# Mutating a minibinder against a nucleotidyltransferase domain

The target was a polymerase beta nucleotidyltransferase domain-containing protein from Pseudomonadota, or possibly one domain of it. Its site combined nonpolar helical surface with neighbouring loops and scattered charges. All structures and binding effects described here were computed, and none was measured.

Target sequence: MNPDVSAAHKLIRCSLPPEAAKLWLFGSRARGDARRWSDIDIAVEPLRRLPPGLLAELREMLAESSLLLDVDLVDLSAASPALRNVIKEEGIAWND

Starting 84-residue binder: MPLTKRERRERKLRAQFNPEARREQVAHVAESFARMAAMSPDYYRNLPGGSAEFVERGERTARHVLEEGGALVREQLEEIARAQ

Predicted structure:
């Protein structure tokens, strides 16, 4: 596994513990066709109300970090039906 | 002019081999946790240990995963270079 994927997961979980949100890996890394530099596509499924701007702050934190891969952080509560279906079909639950 | 996605990645790759740049990136991530706690105090007071432990945990995690992850990334890049 790319070390940036593991690092992104751990950093996100600091702000979004399992009782606050489920996390899903989706996109090419979930399908198994990711290239070395493919983005990390993560969907957030809130289990309780999250503060406004939390996801924006997380996106900024990850973008300004030393992580080489770009992280795409999607809020499932605001996602289109088409995107929700993709995540349901391809997504891998991050249970940590 | 803003950097492209590729140019930003190339900057980060170069920074992986500059210890001072790495330390600044870790510090910046650690400061983000303090900013989150300040922006949303009601949410973070309900996390285990409250907002103070959240900030401390975030800082500890950033140092651990970014410094150790950086070493693994550098090793992988050297391996790719050898495969040419």
């Amino acid at each position: 596994m790319n070390p940036d994927v593991s690092a992104a997961h751990k950093l996100i979980r600091c702000s979004l513990p399992p009782e606050a949100a489920k996390l899903w890996l989706f996109g090419s890394r979930a399908r198994g066709d990711a290239r070395r530099w493919s983005d990390i596509d993560i969907a957030v499924e809130p289990l309780r109300r999250l503060p406004p701007g939390l996801l924006a702050e997380l996106r900024e934190m990850l973008a300004e970090s030393s992580l080489l891969l770009d992280v795409d952080l999607v809020d499932l509560s605001a996602a289109s039906p088409a995107l929700r279906n993709v995540i349901k079909e391809e997504g891998i639950a991050w249970n940590d | 002019m803003p950097l492209t996605k590729r140019e930003r990645r190339e900057r980060k790759l170069r920074a992986q081999f500059n210890p001072e740049a790495r330390r600044e990136q870790v510090a910046h991530v650690a400061e983000s946790f303090a900013r989150m706690a300040a922006m949303s105090p009601d949410y973070y007071r309900n996390l285990p240990g409250g907002s103070a432990e959240f900030v401390e945990r975030g800082e500890r995690t950033a140092r651990h995963v970014l410094e150790e992850g950086g070493a693994l990334v550098r090793e992988q890049l050297e391996e790719i270079a050898r495969a040419q």

Each mutant was compared with its parent, the best design at that point.

## M36R, P48S, I80N

Binder M36, in helix 2, lay against target L54, E57, L58 and M61. Loop residue P48 grazed target E19, and I80 in helix 3 met target R36. Together these mutations sharply lowered predicted affinity and were dropped. The new arginine hydrogen-bonded to target S15 and touched E57, while S48 and N80 had no steady partners. Putting a charge on a nonpolar patch was a plausible cost.

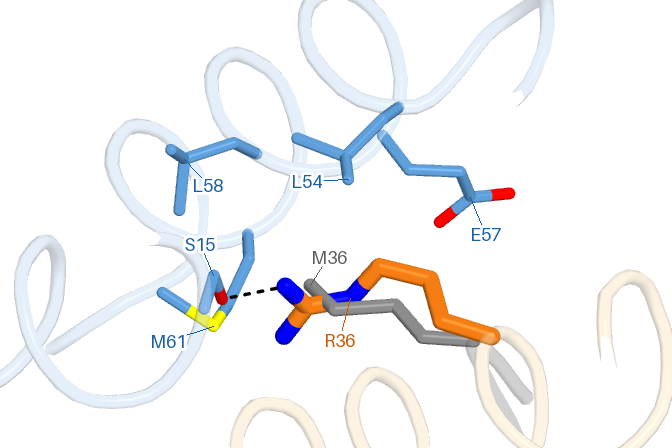
M36R near target S15, L54, E57, L58 and M61, with the old side chain gray, the new orange and target residues blue. Dashes in these pictures mark polar contacts in a single prediction; a bond that most other predictions lack is treated as absent in the text.

## S40Y

Binder S40, in helix 2, touched target P51. According to the prediction, the mutant bound far better, and it became the parent. Y40 covered target P51, L54 and E57 and hydrogen-bonded to the G53 backbone. The ring probably filled space that serine could not reach.

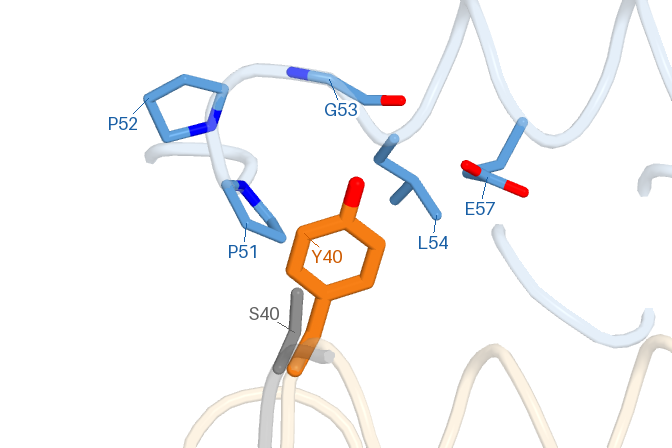
S40Y near target P51, G53, L54 and E57.

## E24A, M36L, F54E

Binder E24 in helix 2 had no steady contact, M36 met target E57 and L58, and F54 in helix 3 met target C14 and S15. With these mutations, the target was expected to be held more tightly, and all were kept. The binder shifted, placing L36 against target L54 and E57, while E54 formed a salt bridge with target R49. Binder M39 also gained packing, so the benefit may have come from the overall repositioning.

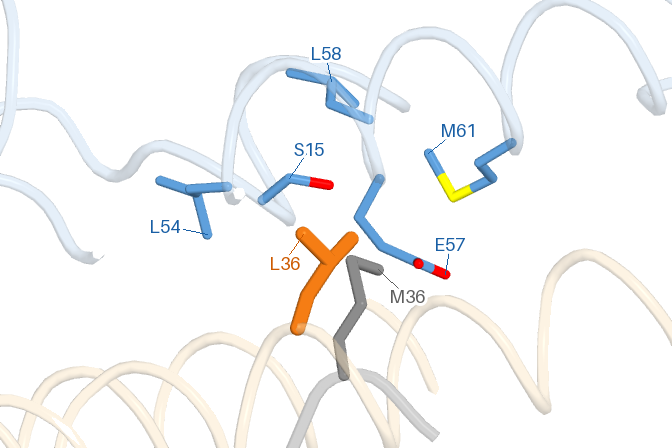
M36L near target L54, E57 and L58.

## P41Y, L47S, E68N

Binder P41 in helix 2 had no steady partner, loop residue L47 brushed target R49, and E68 in helix 3 touched target C14. The modelled interaction kept roughly its strength, and the parent stayed. Y41 and S47 made no lasting contact and N68 still met target C14, suggesting little of importance had changed.

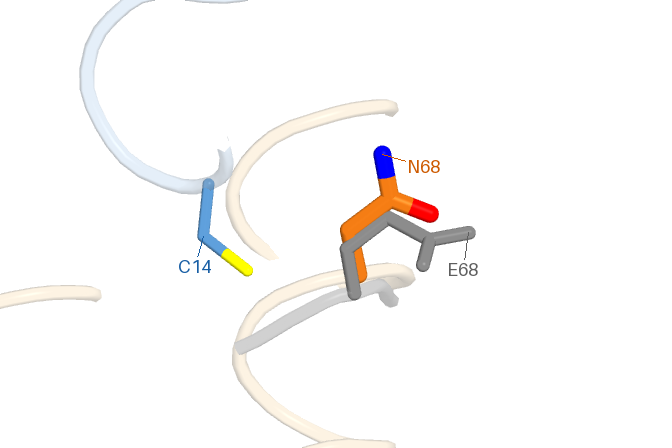
E68N beside target C14.

## V29G, Y44H, V65N

In helix 2, binder V29 rested on target M61 and S65, and Y44 hydrogen-bonded to the target R49 backbone. V65 in helix 3 touched target S15. This combination greatly reduced predicted affinity and was discarded. G29 and H44 lost their contacts, while N65 met target C14 and S15. Glycine removes packing and tends to destabilize helices, although the blame could not be assigned to it alone.

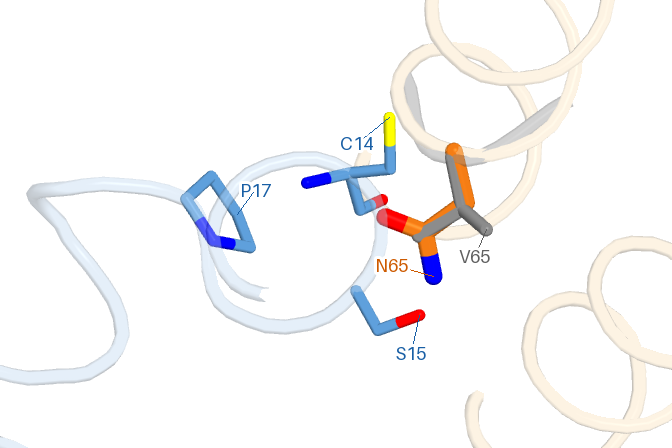
V65N near target C14, S15 and P17.

## E68N

Binder E68, which touched target C14, was now mutated alone. The prediction had this mutant binding far worse, so the parent remained. The binder shifted, N68 lost its contact, and binder H28, V29 and R35 parted from target E64, M61 and E57. The contacts did not explain why the same mutation had been tolerated alongside P41Y and L47S.

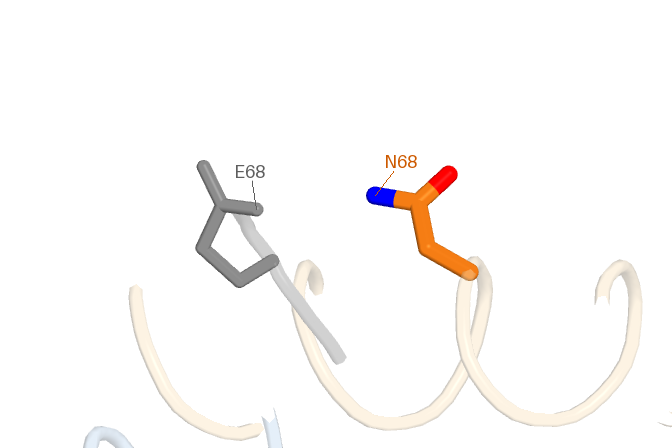
E68N with the old binder laid onto the new pose and no target residue close enough to draw.

## K12R, Y43R, L47I

Binder K12, in helix 1, hydrogen-bonded to the backbone of target A63, S65 and L67. Y43 in helix 2 lay along target R49 to P52, and L47 grazed target R49. If these mutations were adopted, the target was expected to be held more weakly, so they were dropped. R12 moved to target L68 and D70, I47 had no steady contact, and R43 sat near target R49. Repulsion between those arginines, lost ring packing and lost lysine hydrogen bonds were all possible causes.

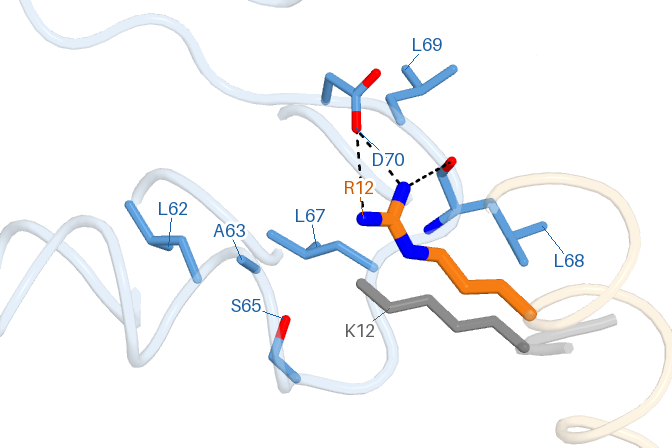
K12R near target A63, S65, L67, L68 and D70.

## V29L

Binder V29 contacted target M61 and S65. The mutant's computed interaction about matched that of the parent, which was retained. L29 reached target L11 and M61, but binder F33 lost its hold on target L11, so the changes may have cancelled.

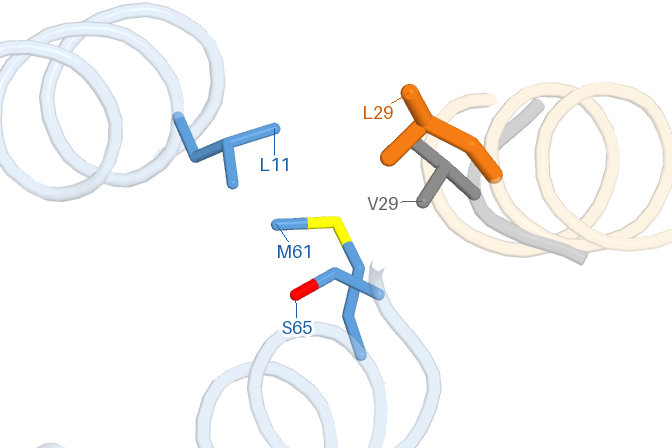
V29L near target L11, M61 and S65.

## Q16V

Binder Q16, in helix 1, only skimmed target L68. The mutation left predicted affinity essentially unchanged and was not kept. V16 had no steady contact, consistent with a position contributing little to this parent.

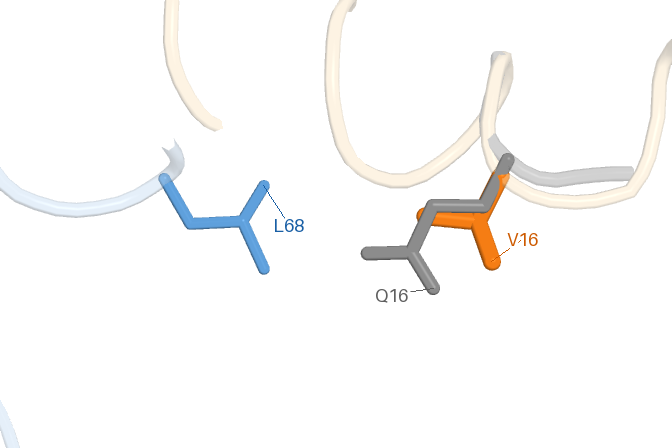
Q16V beside target L68.

## V65M

Binder V65 sat against target S15. According to the prediction, the mutant bound worse, and the parent stood. M65 touched target C14 and S15, while binder E68 lost target C14. The longer side chain may have crowded its neighbour.

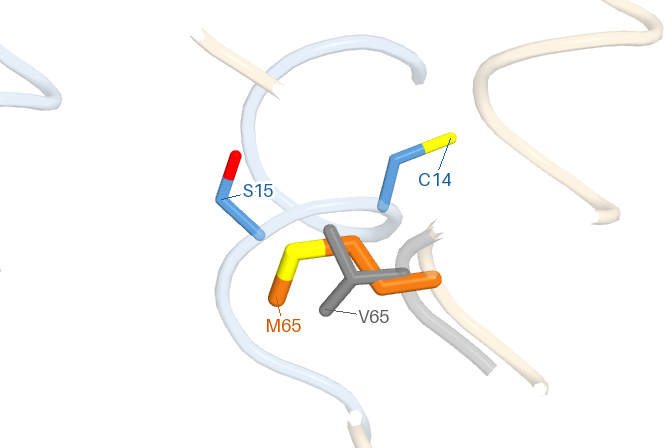
V65M near target C14 and S15.

## L36M

This mutation restored methionine where binder L36 touched target L54 and E57. The target was expected to be held about equally tightly, so leucine stayed. M36 additionally reached target S15, L58 and M61. Either nonpolar side chain apparently sufficed, and extra contacts brought no clear benefit.

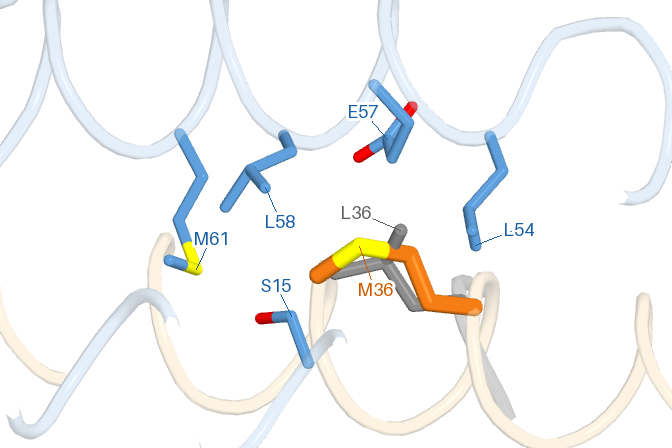
L36M near target S15, L54, E57, L58 and M61.

## V29L, T61F, E68N

Binder V29 met target M61 and S65, T61 in helix 3 met target P17, and E68 met target C14. The modelled interaction gained strength, and this mutant became the parent. F61 spread across target P17, E19, A20 and R48, L29 reached target L11, and N68 retained target C14. Binder R57 gained a salt bridge to target E19. The ring was a plausible contributor, since neither other mutation had helped alone, but T61F was never isolated.

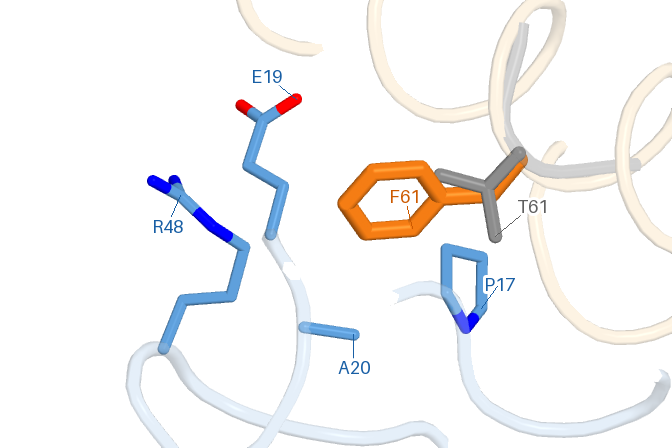
T61F near target P17, E19, A20 and R48.

## E75K

Binder E75, in helix 3, formed a salt bridge with target K10. Reversing the charge made little difference to predicted affinity, and glutamate stayed. K75 had no steady partner. The bridge was probably worth little, as is common for ion pairs exposed to water.

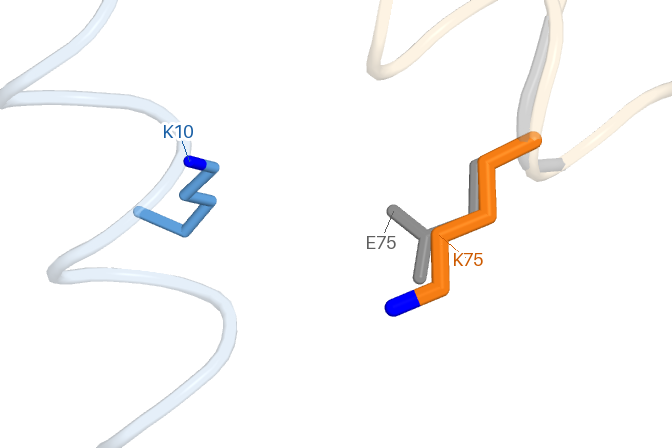
E75K beside target K10.

## V65I, N68R, E75P

Binder V65, N68 and E75 contacted target S15, C14 and K10, respectively. The mutant was predicted to bind worse and was set aside. I65 and R68 kept those partners, but P75 did not, and binder F61 lost target R48. Proline may have distorted helix 3, or the bulkier side chains may have nudged it away.

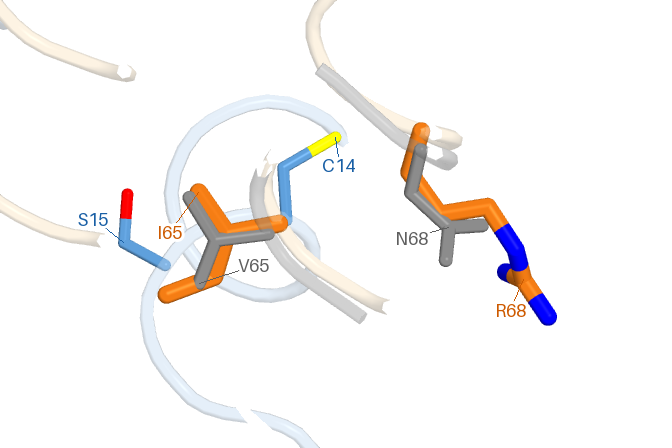
V65I and N68R near target C14 and S15.

## R35N, Y44D, R57K

Binder R35 in helix 2 paired with target E57, and Y44 held target R49. Binder R57 in helix 3 paired with target E19 while lying against R48. With these mutations, a weaker hold on the target was expected, and the parent remained. N35 hydrogen-bonded to target E57, D44 formed a salt bridge with target R48, and K57 merely brushed that arginine. The new ion pair apparently did not repay the lost packing and bridges.

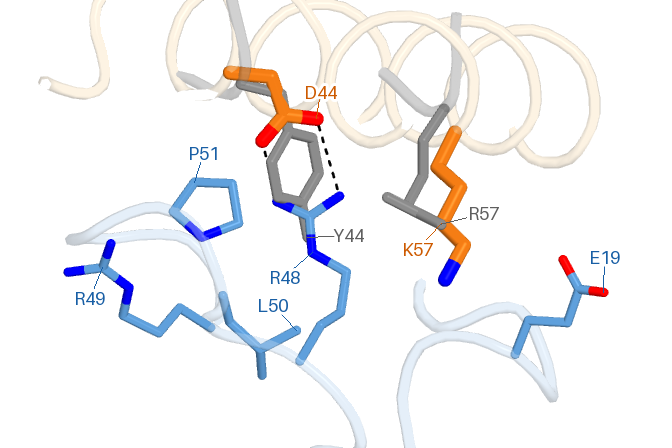
Y44D and R57K near target E19, R48 and R49.

## F61Y

Binder F61 covered target P17, E19, A20 and R48. The computed interaction stayed about as strong, and phenylalanine was retained. Y61 preserved the packing and added hydrogen bonds to target E19 and R48, which may only have replaced bonds to water.

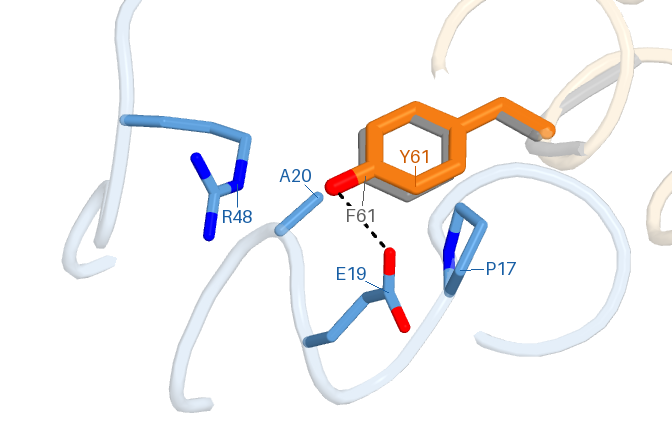
F61Y near target P17, E19, A20 and R48.

## F17K, H28R, R57I

Binder F17 in helix 1 had no steady contact, H28 in helix 2 touched target E64, and R57 met target E19 and R48. These mutations left predicted affinity about level and were not adopted. K17 and R28 lacked stable partners, while I57 rested on target R48. Relief of like-charge repulsion may have offset the lost salt bridge.

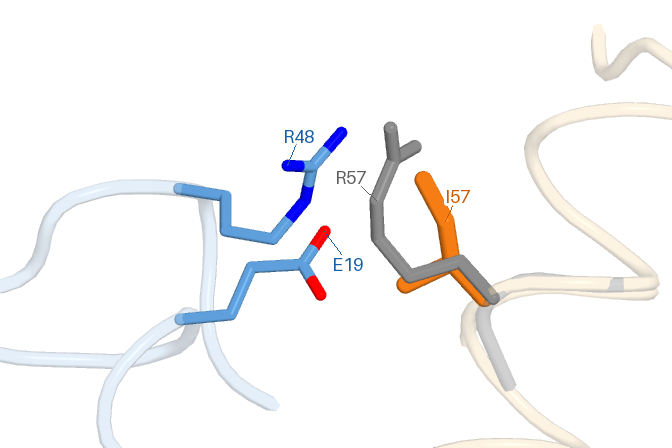
R57I near target E19 and R48.

## F33Y, Y43L, F61Y

Binder F33, in helix 2, sat against target C14 and M61. Y43 lined target R49 to P52, and F61 covered the patch around target P17. According to the prediction, the mutant bound far worse, and it was dropped. No reliable bound arrangement emerged, so its contacts could not be read. Because F61Y alone was tolerated, suspicion fell on a hydroxyl in nonpolar surroundings at binder position 33, the missing ring at 43, or both.

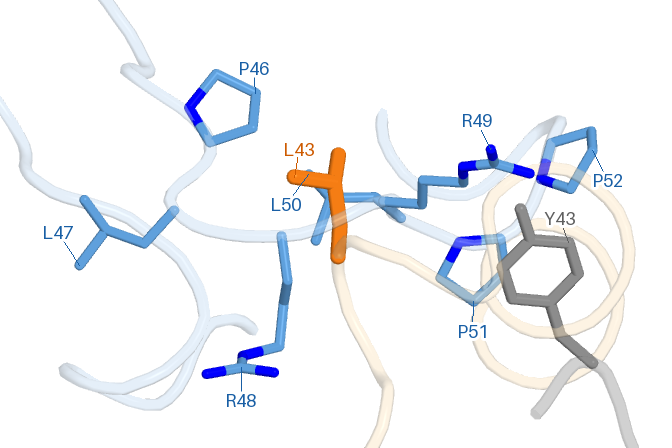
Y43L laid onto the parent's pose, near target R49, L50, P51 and P52.

## L13W

Binder L13, in helix 1, touched target L68. With tryptophan there, the target was expected to be held about as tightly, and the parent stayed. W13 met the same residue, so its extra bulk apparently found little to cover.

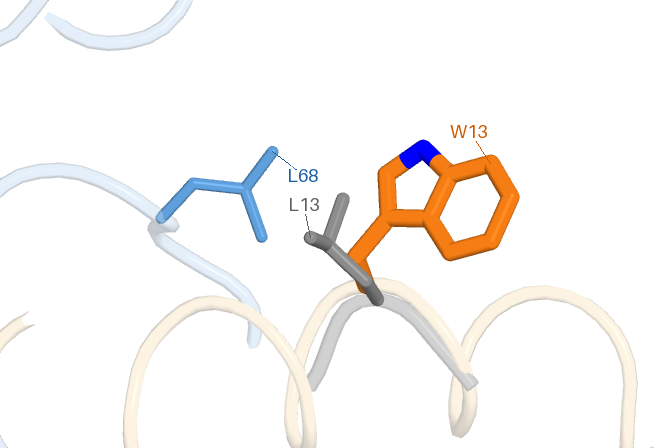
L13W beside target L68.

## What the predictions favored

The best design carried E24A, V29L, M36L, S40Y, F54E, T61F and E68N. It was predicted to bind far better than the starting binder, with a confidently modelled interface.

Final sequence: MPLTKRERRERKLRAQFNPEARRAQVAHLAESFARLAAMYPDYYRNLPGGSAEEVERGERFARHVLENGGALVREQLEEIARAQ

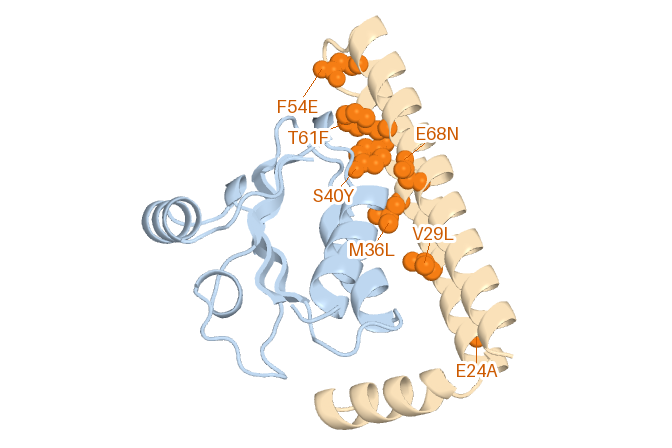
The final complex, with the target pale blue, the binder pale orange and side chains differing from the start as orange spheres.

The predictions favored aromatic rings against the target's proline-containing loops. The clearest case was binder Y40 on target P51 and L54. Evidence from combined mutations also supported Y43 and Y44 beside target R49, and a ring at binder position 61 over target P17, where phenylalanine and tyrosine served equally.

Against the target helices, the favored binder side chains were nonpolar: valine or leucine at 29, phenylalanine at 33, and leucine or methionine at 36. Compact valine suited position 65, and the best design retained K12 to bond with the target backbone. Binder positions 13, 16 and 75 tolerated the single substitutions tried.

The predictions disfavored methionine at binder position 65, and E68N depended on its context. Arginine at 36 or 43, glycine at 29 and proline at 75 also looked worth avoiding, although each was tested only in combination. Overall, covering nonpolar surface appeared more useful than adding salt bridges or hydrogen bonds alone.